User: The target is an ArsR family transcriptional regulator from Lachnospiraceae.

Target sequence: MEHIPSVEEMQTVAMAMKHLGDPVRLRIFWILCHHEVCVMELAEMTQMSSPAVSHHLRLLKTANLICSKRNGKEMYYRAYDSELVNFLHHTIEDIAKITCPQK

Starting minibinder: MSEEEIEELAERILDNDPFWRDSPAREDIKEFLVTRIKHLNESSAESIRKEYERYKRDYERLLRKQGDASALVRVYRLVVEVFEEVLRRLQ

This is the structural model for those sequences.
């Protein structure tokens, strides 16, 4: 090894892993790997309140796992297309064994 | 593997990596490795080998693109080591 990652780089990875230790937040992240949806759609899919969903989305966004864009009057969310997201997405599907194609 | 053996393996892998051994993120990464080992402990050898080949390929690709100083590369290295240890025990 020629050099060491910065503390900030390490905290970014550690924060992402820590946030995915919450099963509700993990499920939301997985949904966003497959769908681009607004808060209301996500609340319906997960049977949660919109404020509860928004809380988890803020944490995922802070961890650089998801991004958002405005489409009309609503904000839509999806997982980033990044190496970190790719790593986490595959890891979740392997461990959960719920990676069968959507039926 | 028992819960104690799984924890000991995760600790050993972290202790053998100078970067992770004293990292402030050590405990979060350990928890992640333990979860991974538990999953593999419940998996068939064929499934383990398939997953391993994917992670090893992705690790090597990312190492070339981002170098050894990338935090994600260093996490990949731990995961690959976990796979290799588990596969070694299946022999």
């Amino acid at each position: 090894m020629e050099h060491i990652p910065s503390v900030e780089e390490m905290q970014t990875v550690a924060m992402a892993m820590k946030h995915l230790g919450d099963p509700v937040r993990l499920r939301i992240f997985w949904i966003l790997c497959h769908h681009e949806v607004c808060v209301m759609e996500l609340a319906e899919m997960t049977q949660m309140s919109s404020p509860a969903v928004s809380h988890h989305l803020r944490l995922l966004k802070t961890a650089n796992l998801i991004c958002s864009k405005r489409n009309g009057k609503e904000m839509y969310y999806r997982a980033y297309d990044s190496e970190l997201v790719n790593f986490l997405h595959h890891t979740i599907e392997d461990i959960a064994k719920i990676t069968c194609p959507q039926k | 593997m028992s819960e104690e053996e799984i924890e000991e393996l995760a600790e050993r892998i972290l202790d053998n990596d100078p970067f992770w051994r004293d990292s402030p993120a050590r405990e979060d990464i350990k928890e992640f490795l333990v979860t991974r080992i538990k999953h593999l402990n419940e998996s068939s050898a064929e499934s383990i080998r398939k997953e391993y080949e994917r992670y090893k390929r992705d690790y090597e690709r990312l190492l070339r693109k981002q170098g050894d100083a990338s935090a994600l590369v260093r996490v990949y290295r731990l995961v690959v080591e976990v796979f290799e240890e588990v596969l070694r025990r299946l022999q």

Expert: All structures and binding changes discussed here are computed predictions, not experimental observations.

User: What does D to T at position 28, in the binder's second helix, do?

Expert: D28 has no steady target contact. The mutation is a predicted gain and becomes the running best. T28 rests against target A14 and K18, probably helped by its methyl group, although binder H39 loses some contacts.

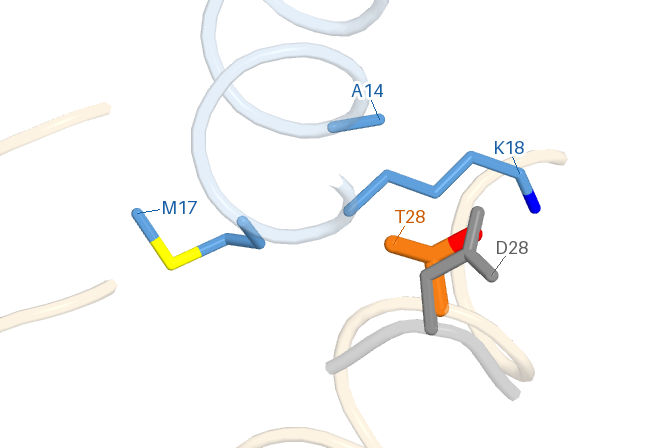
D to T at position 28 near target A14, M17 and K18, with the old side chain gray, the new orange and target residues blue. Only one of the repeated predictions is pictured each time, with dashes for its possible hydrogen bonds; the description keeps to bonds found in a majority of the models.

User: And F to L at position 32, further along that helix?

Expert: F32 sits against target M17, L20, F87 and T91. The variant is predicted to bind more weakly and cannot be placed reliably. Leucine may be too small for this largely nonpolar patch.

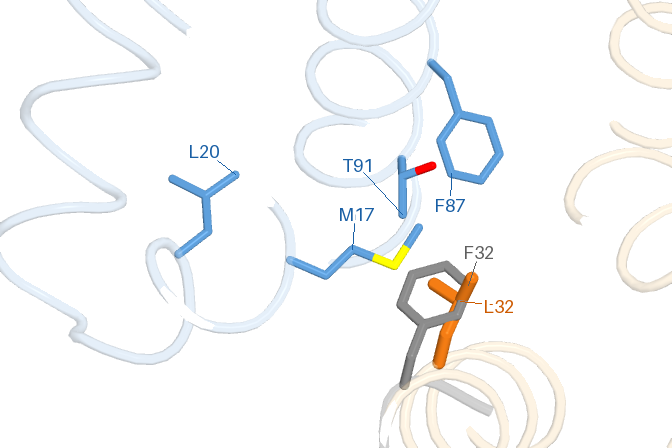
F to L at position 32, with target M17, L20, F87 and T91.

User: What about R to N at position 74, in helix 4?

Expert: R74 lies against target P5. Asparagine is expected to hurt, and the binding arrangement becomes uncertain. It plausibly lacks the reach to meet the target's N-terminal loop.

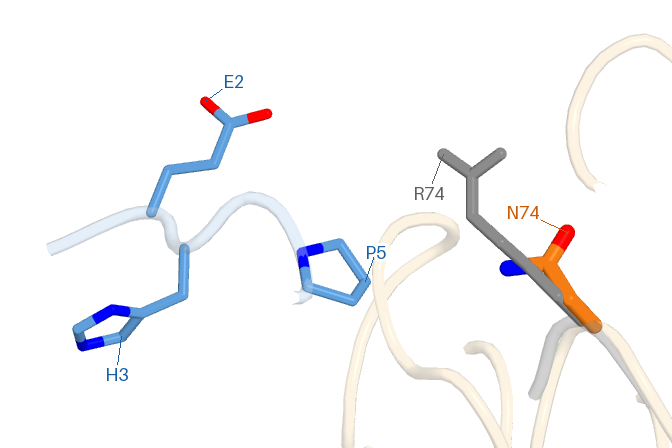
R to N at position 74, with target E2, H3 and P5.

User: T28 touches target A14 and K18. How does T to V at position 28 fare?

Expert: It comes out behind in the prediction, with no dependable placement. Valine has nearly the same shape, so threonine's hydroxyl may matter at this partly polar site.

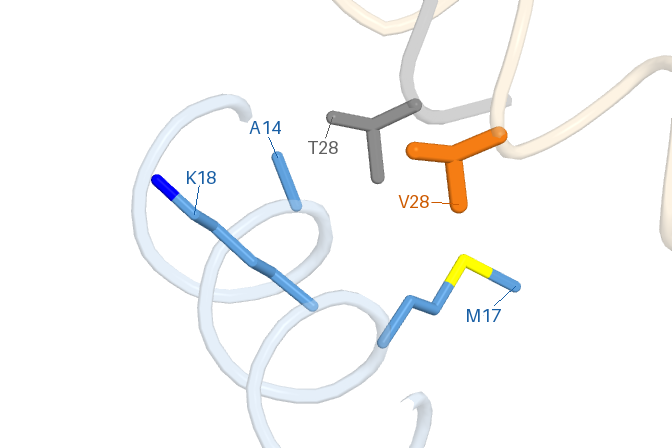
T to V at position 28, with target A14, M17 and K18.

User: What happens with D to R at position 58, in helix 3?

Expert: D58 makes no lasting target contact. The mutation is a large predicted loss, leaving the complex poorly defined. Contacts do not explain this; the charge reversal might disturb the binder's nearby basic residues.

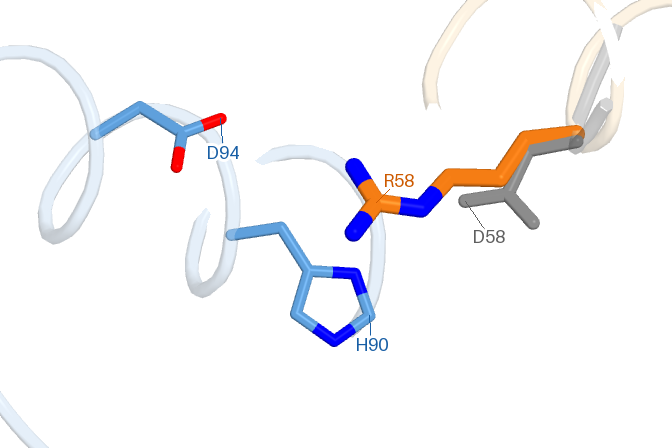
D to R at position 58, with target H90 and D94.

User: Suppose A to F at position 25 comes with D to E at position 68?

Expert: A25, in helix 2, grazes target A14, while the loop residue D68 has no steady partner. The pair is predicted to bind more tightly, and both carry forward. F25 covers target M10, Q11 and A14, and E68 brushes target H3 and P5. Binder A71 and R74 gain hydrogen bonds to the target, while R36 loses one. The ring probably buries more surface, but neither mutation can be credited alone.

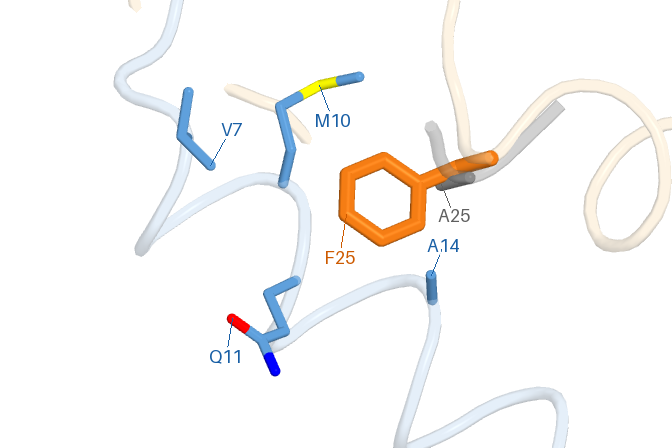
A to F at position 25, with target V7, M10, Q11 and A14.

User: How about R to L at position 54 with L to F at position 72?

Expert: R54, in helix 3, forms a salt bridge with target D94, and L72, in helix 4, nestles against target E83, L84 and F87. The variant falls far behind in the prediction, with no trustworthy docking. The lost charge pair, crowding by the ring, or both could be responsible.

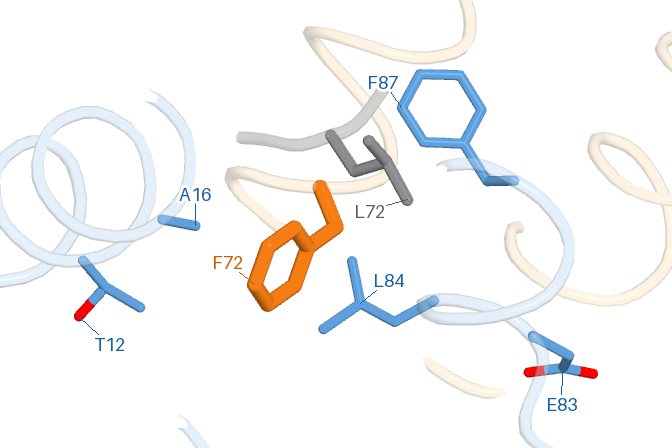
L to F at position 72, with target T12, A16, E83, L84 and F87.

User: And S to N at position 70 plus R to Q at position 74?

Expert: The loop residue S70 skims target P5 and E9; R74 lies on target P5 and hydrogen-bonds to the H3 backbone. Together the mutations are expected to hurt greatly, and the fit is unresolved. The earlier asparagine result makes losing R74 a suspect, without proving it.

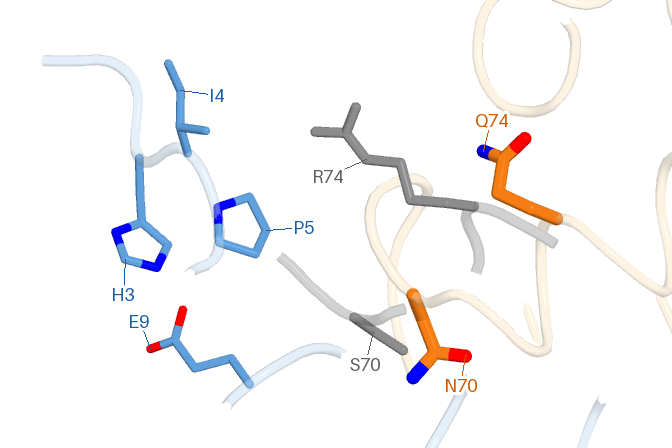
R to Q at position 74 and S to N at position 70, with target H3, I4, P5 and E9.

User: What of F to A at position 25 with E to R at position 51?

Expert: F25 covers target M10, Q11 and A14, while E51, in helix 3, sits against the like-charged target D94. The variant is predicted to bind much more weakly, in no clear orientation. Removing the ring may outweigh any relief of repulsion, though arginine could itself be harmful.

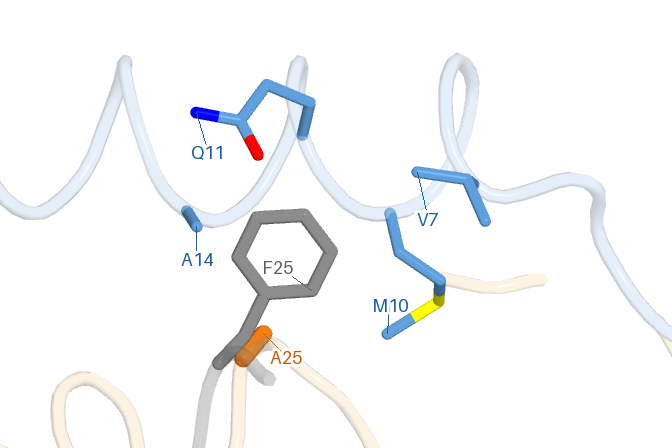
F to A at position 25, with target V7, M10, Q11 and A14.

User: What does R to L at position 36, in helix 2, bring?

Expert: R36 leans on target T91. The variant comes out ahead in the prediction and is the new running best. L36 has no steady target contact, but binder T28 and F32 pick up contacts with target K18 and L20, respectively. The benefit may be indirect, with leucine supporting the helix's fit.

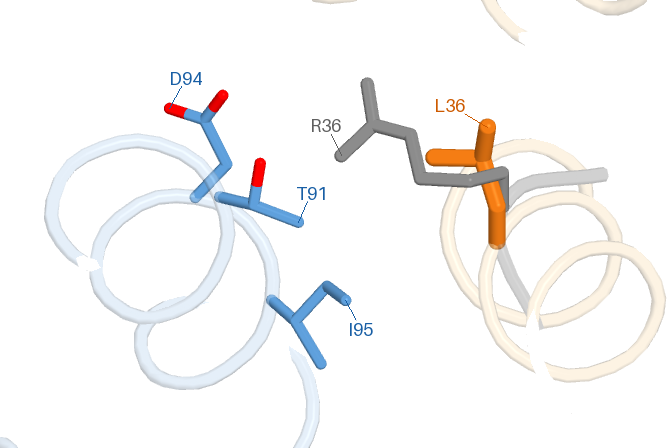
R to L at position 36, with target T91, D94 and I95.

User: And S to N at position 70 by itself?

Expert: S70 only grazes target P5 and E9. Predicted binding is about unchanged, so serine stays. N70 still brushes target P5; binder T35 gains a contact and A71 loses a hydrogen bond. This suggests glutamine at 74 drove the earlier paired loss, although the background has since changed.

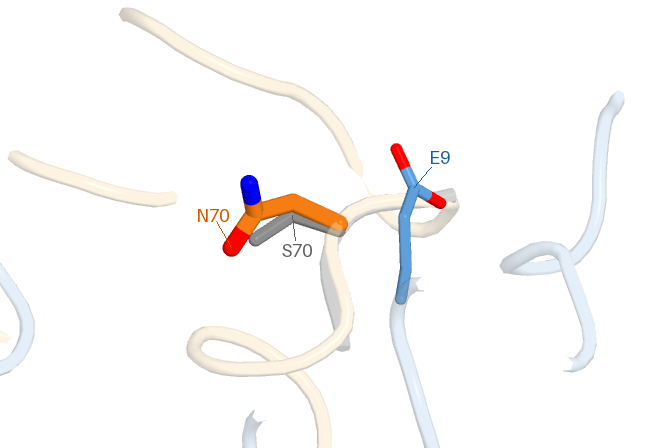
S to N at position 70, with target E9.

User: How does E to Q at position 68 compare?

Expert: E68 lightly touches target H3 and P5. The mutation is a predicted loss. Q68 has no steady contact, and among other shifts, binder R74 loses its hydrogen bond to the target H3 backbone. The negative charge may help position that arginine.

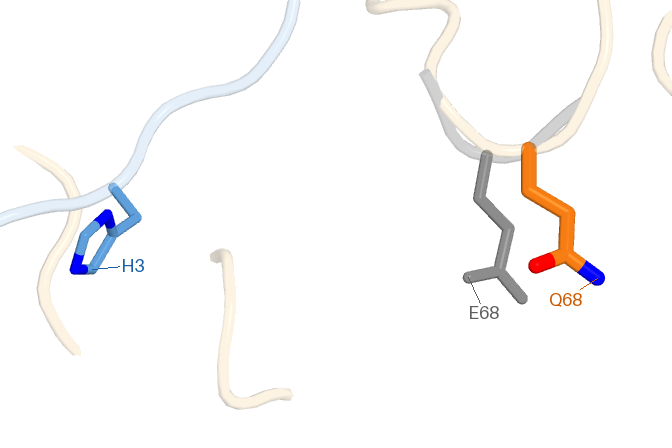
E to Q at position 68, with target H3.

User: What about H to N at position 39, in helix 2?

Expert: H39 rests on target I95. Asparagine is expected to hurt substantially. N39 keeps that contact and also reaches target T99, so the contacts offer no explanation. Perhaps histidine's ring fits better.

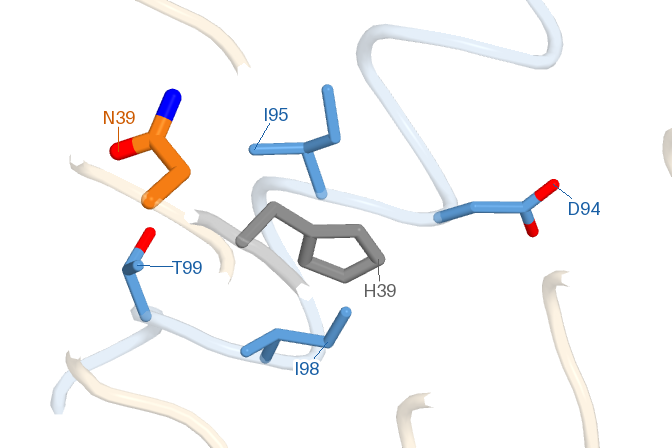
H to N at position 39, with target D94, I95, I98 and T99.

User: And F to A at position 19, in the loop before helix 2?

Expert: F19 lies against target P5 and M10. Alanine is expected to help, and joins the running best. A19 only skims target I4, P5 and M10, but binder F25, I29 and T35 gain contacts with target V7, A14 and I95, respectively, while some others disappear. Less bulk may let helix 2 settle differently.

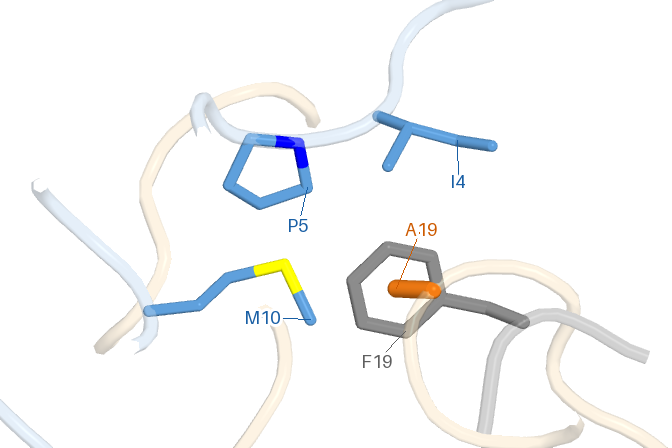
F to A at position 19, with target I4, P5 and M10.

User: Does L to I at position 72 change anything?

Expert: L72 meets target E83, L84 and F87. The prediction is essentially level, and leucine is retained. I72 touches the same residues, suggesting that either similarly sized aliphatic side chain fits.

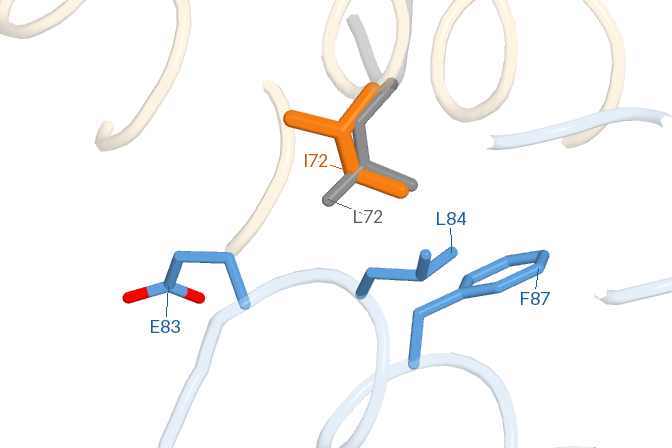
L to I at position 72, with target E83, L84 and F87.

User: What about L to G at position 36?

Expert: L36 now just brushes target I95. The variant is predicted to bind more weakly. G36 has no steady target contact, and its flexibility probably destabilizes a helix that both leucine and arginine suit.

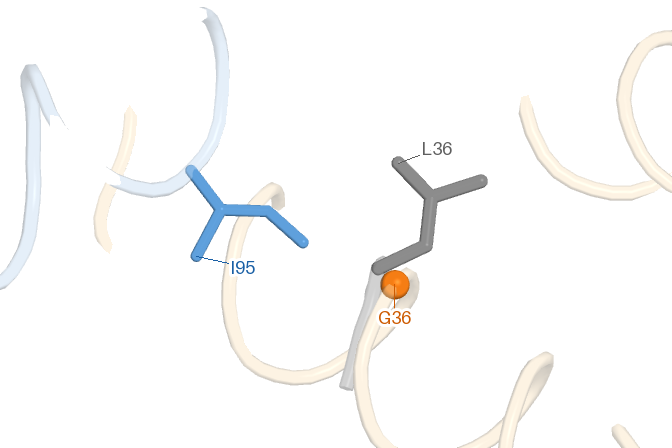
L to G at position 36, with target I95.

User: Which design is best overall?

Expert: The one carrying A19, F25, T28, L36 and E68, which has a confidently modelled interface and is predicted to bind far more tightly than the start.

Final sequence: MSEEEIEELAERILDNDPAWRDSPFRETIKEFLVTLIKHLNESSAESIRKEYERYKRDYERLLRKQGEASALVRVYRLVVEVFEEVLRRLQ

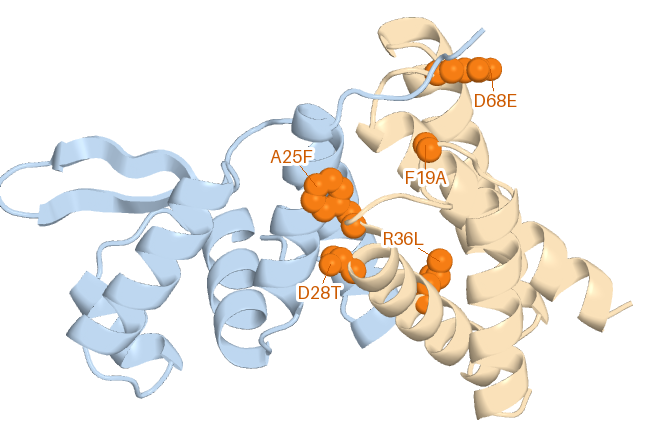
The whole final complex, with the target pale blue, the binder pale orange and side chains that differ from the start as orange spheres.

User: What does this target want from a binder?

Expert: The predictions favor nonpolar coverage of two areas. Around target M10 and A14 sit binder W20, the aromatic F25, I29, A71 and the small, hydroxyl-bearing T28. Around target M17 and F87 sit binder F32, Y55, V75, Y76, V79 and leucine or isoleucine at 72.

Polar contacts flank this core: binder R54 and Y55 meet target D94, binder R61 and K65 pair with target E83, and binder R74 reaches the target H3 backbone. Several of these core and flanking roles rest on modelled contacts alone.

The predictions also favor a small residue at binder position 19, leucine at 36, histidine at 39 and glutamate at 68. They argue against shrinking F32, shortening R74, or placing valine at 28, glycine at 36 or arginine at 58.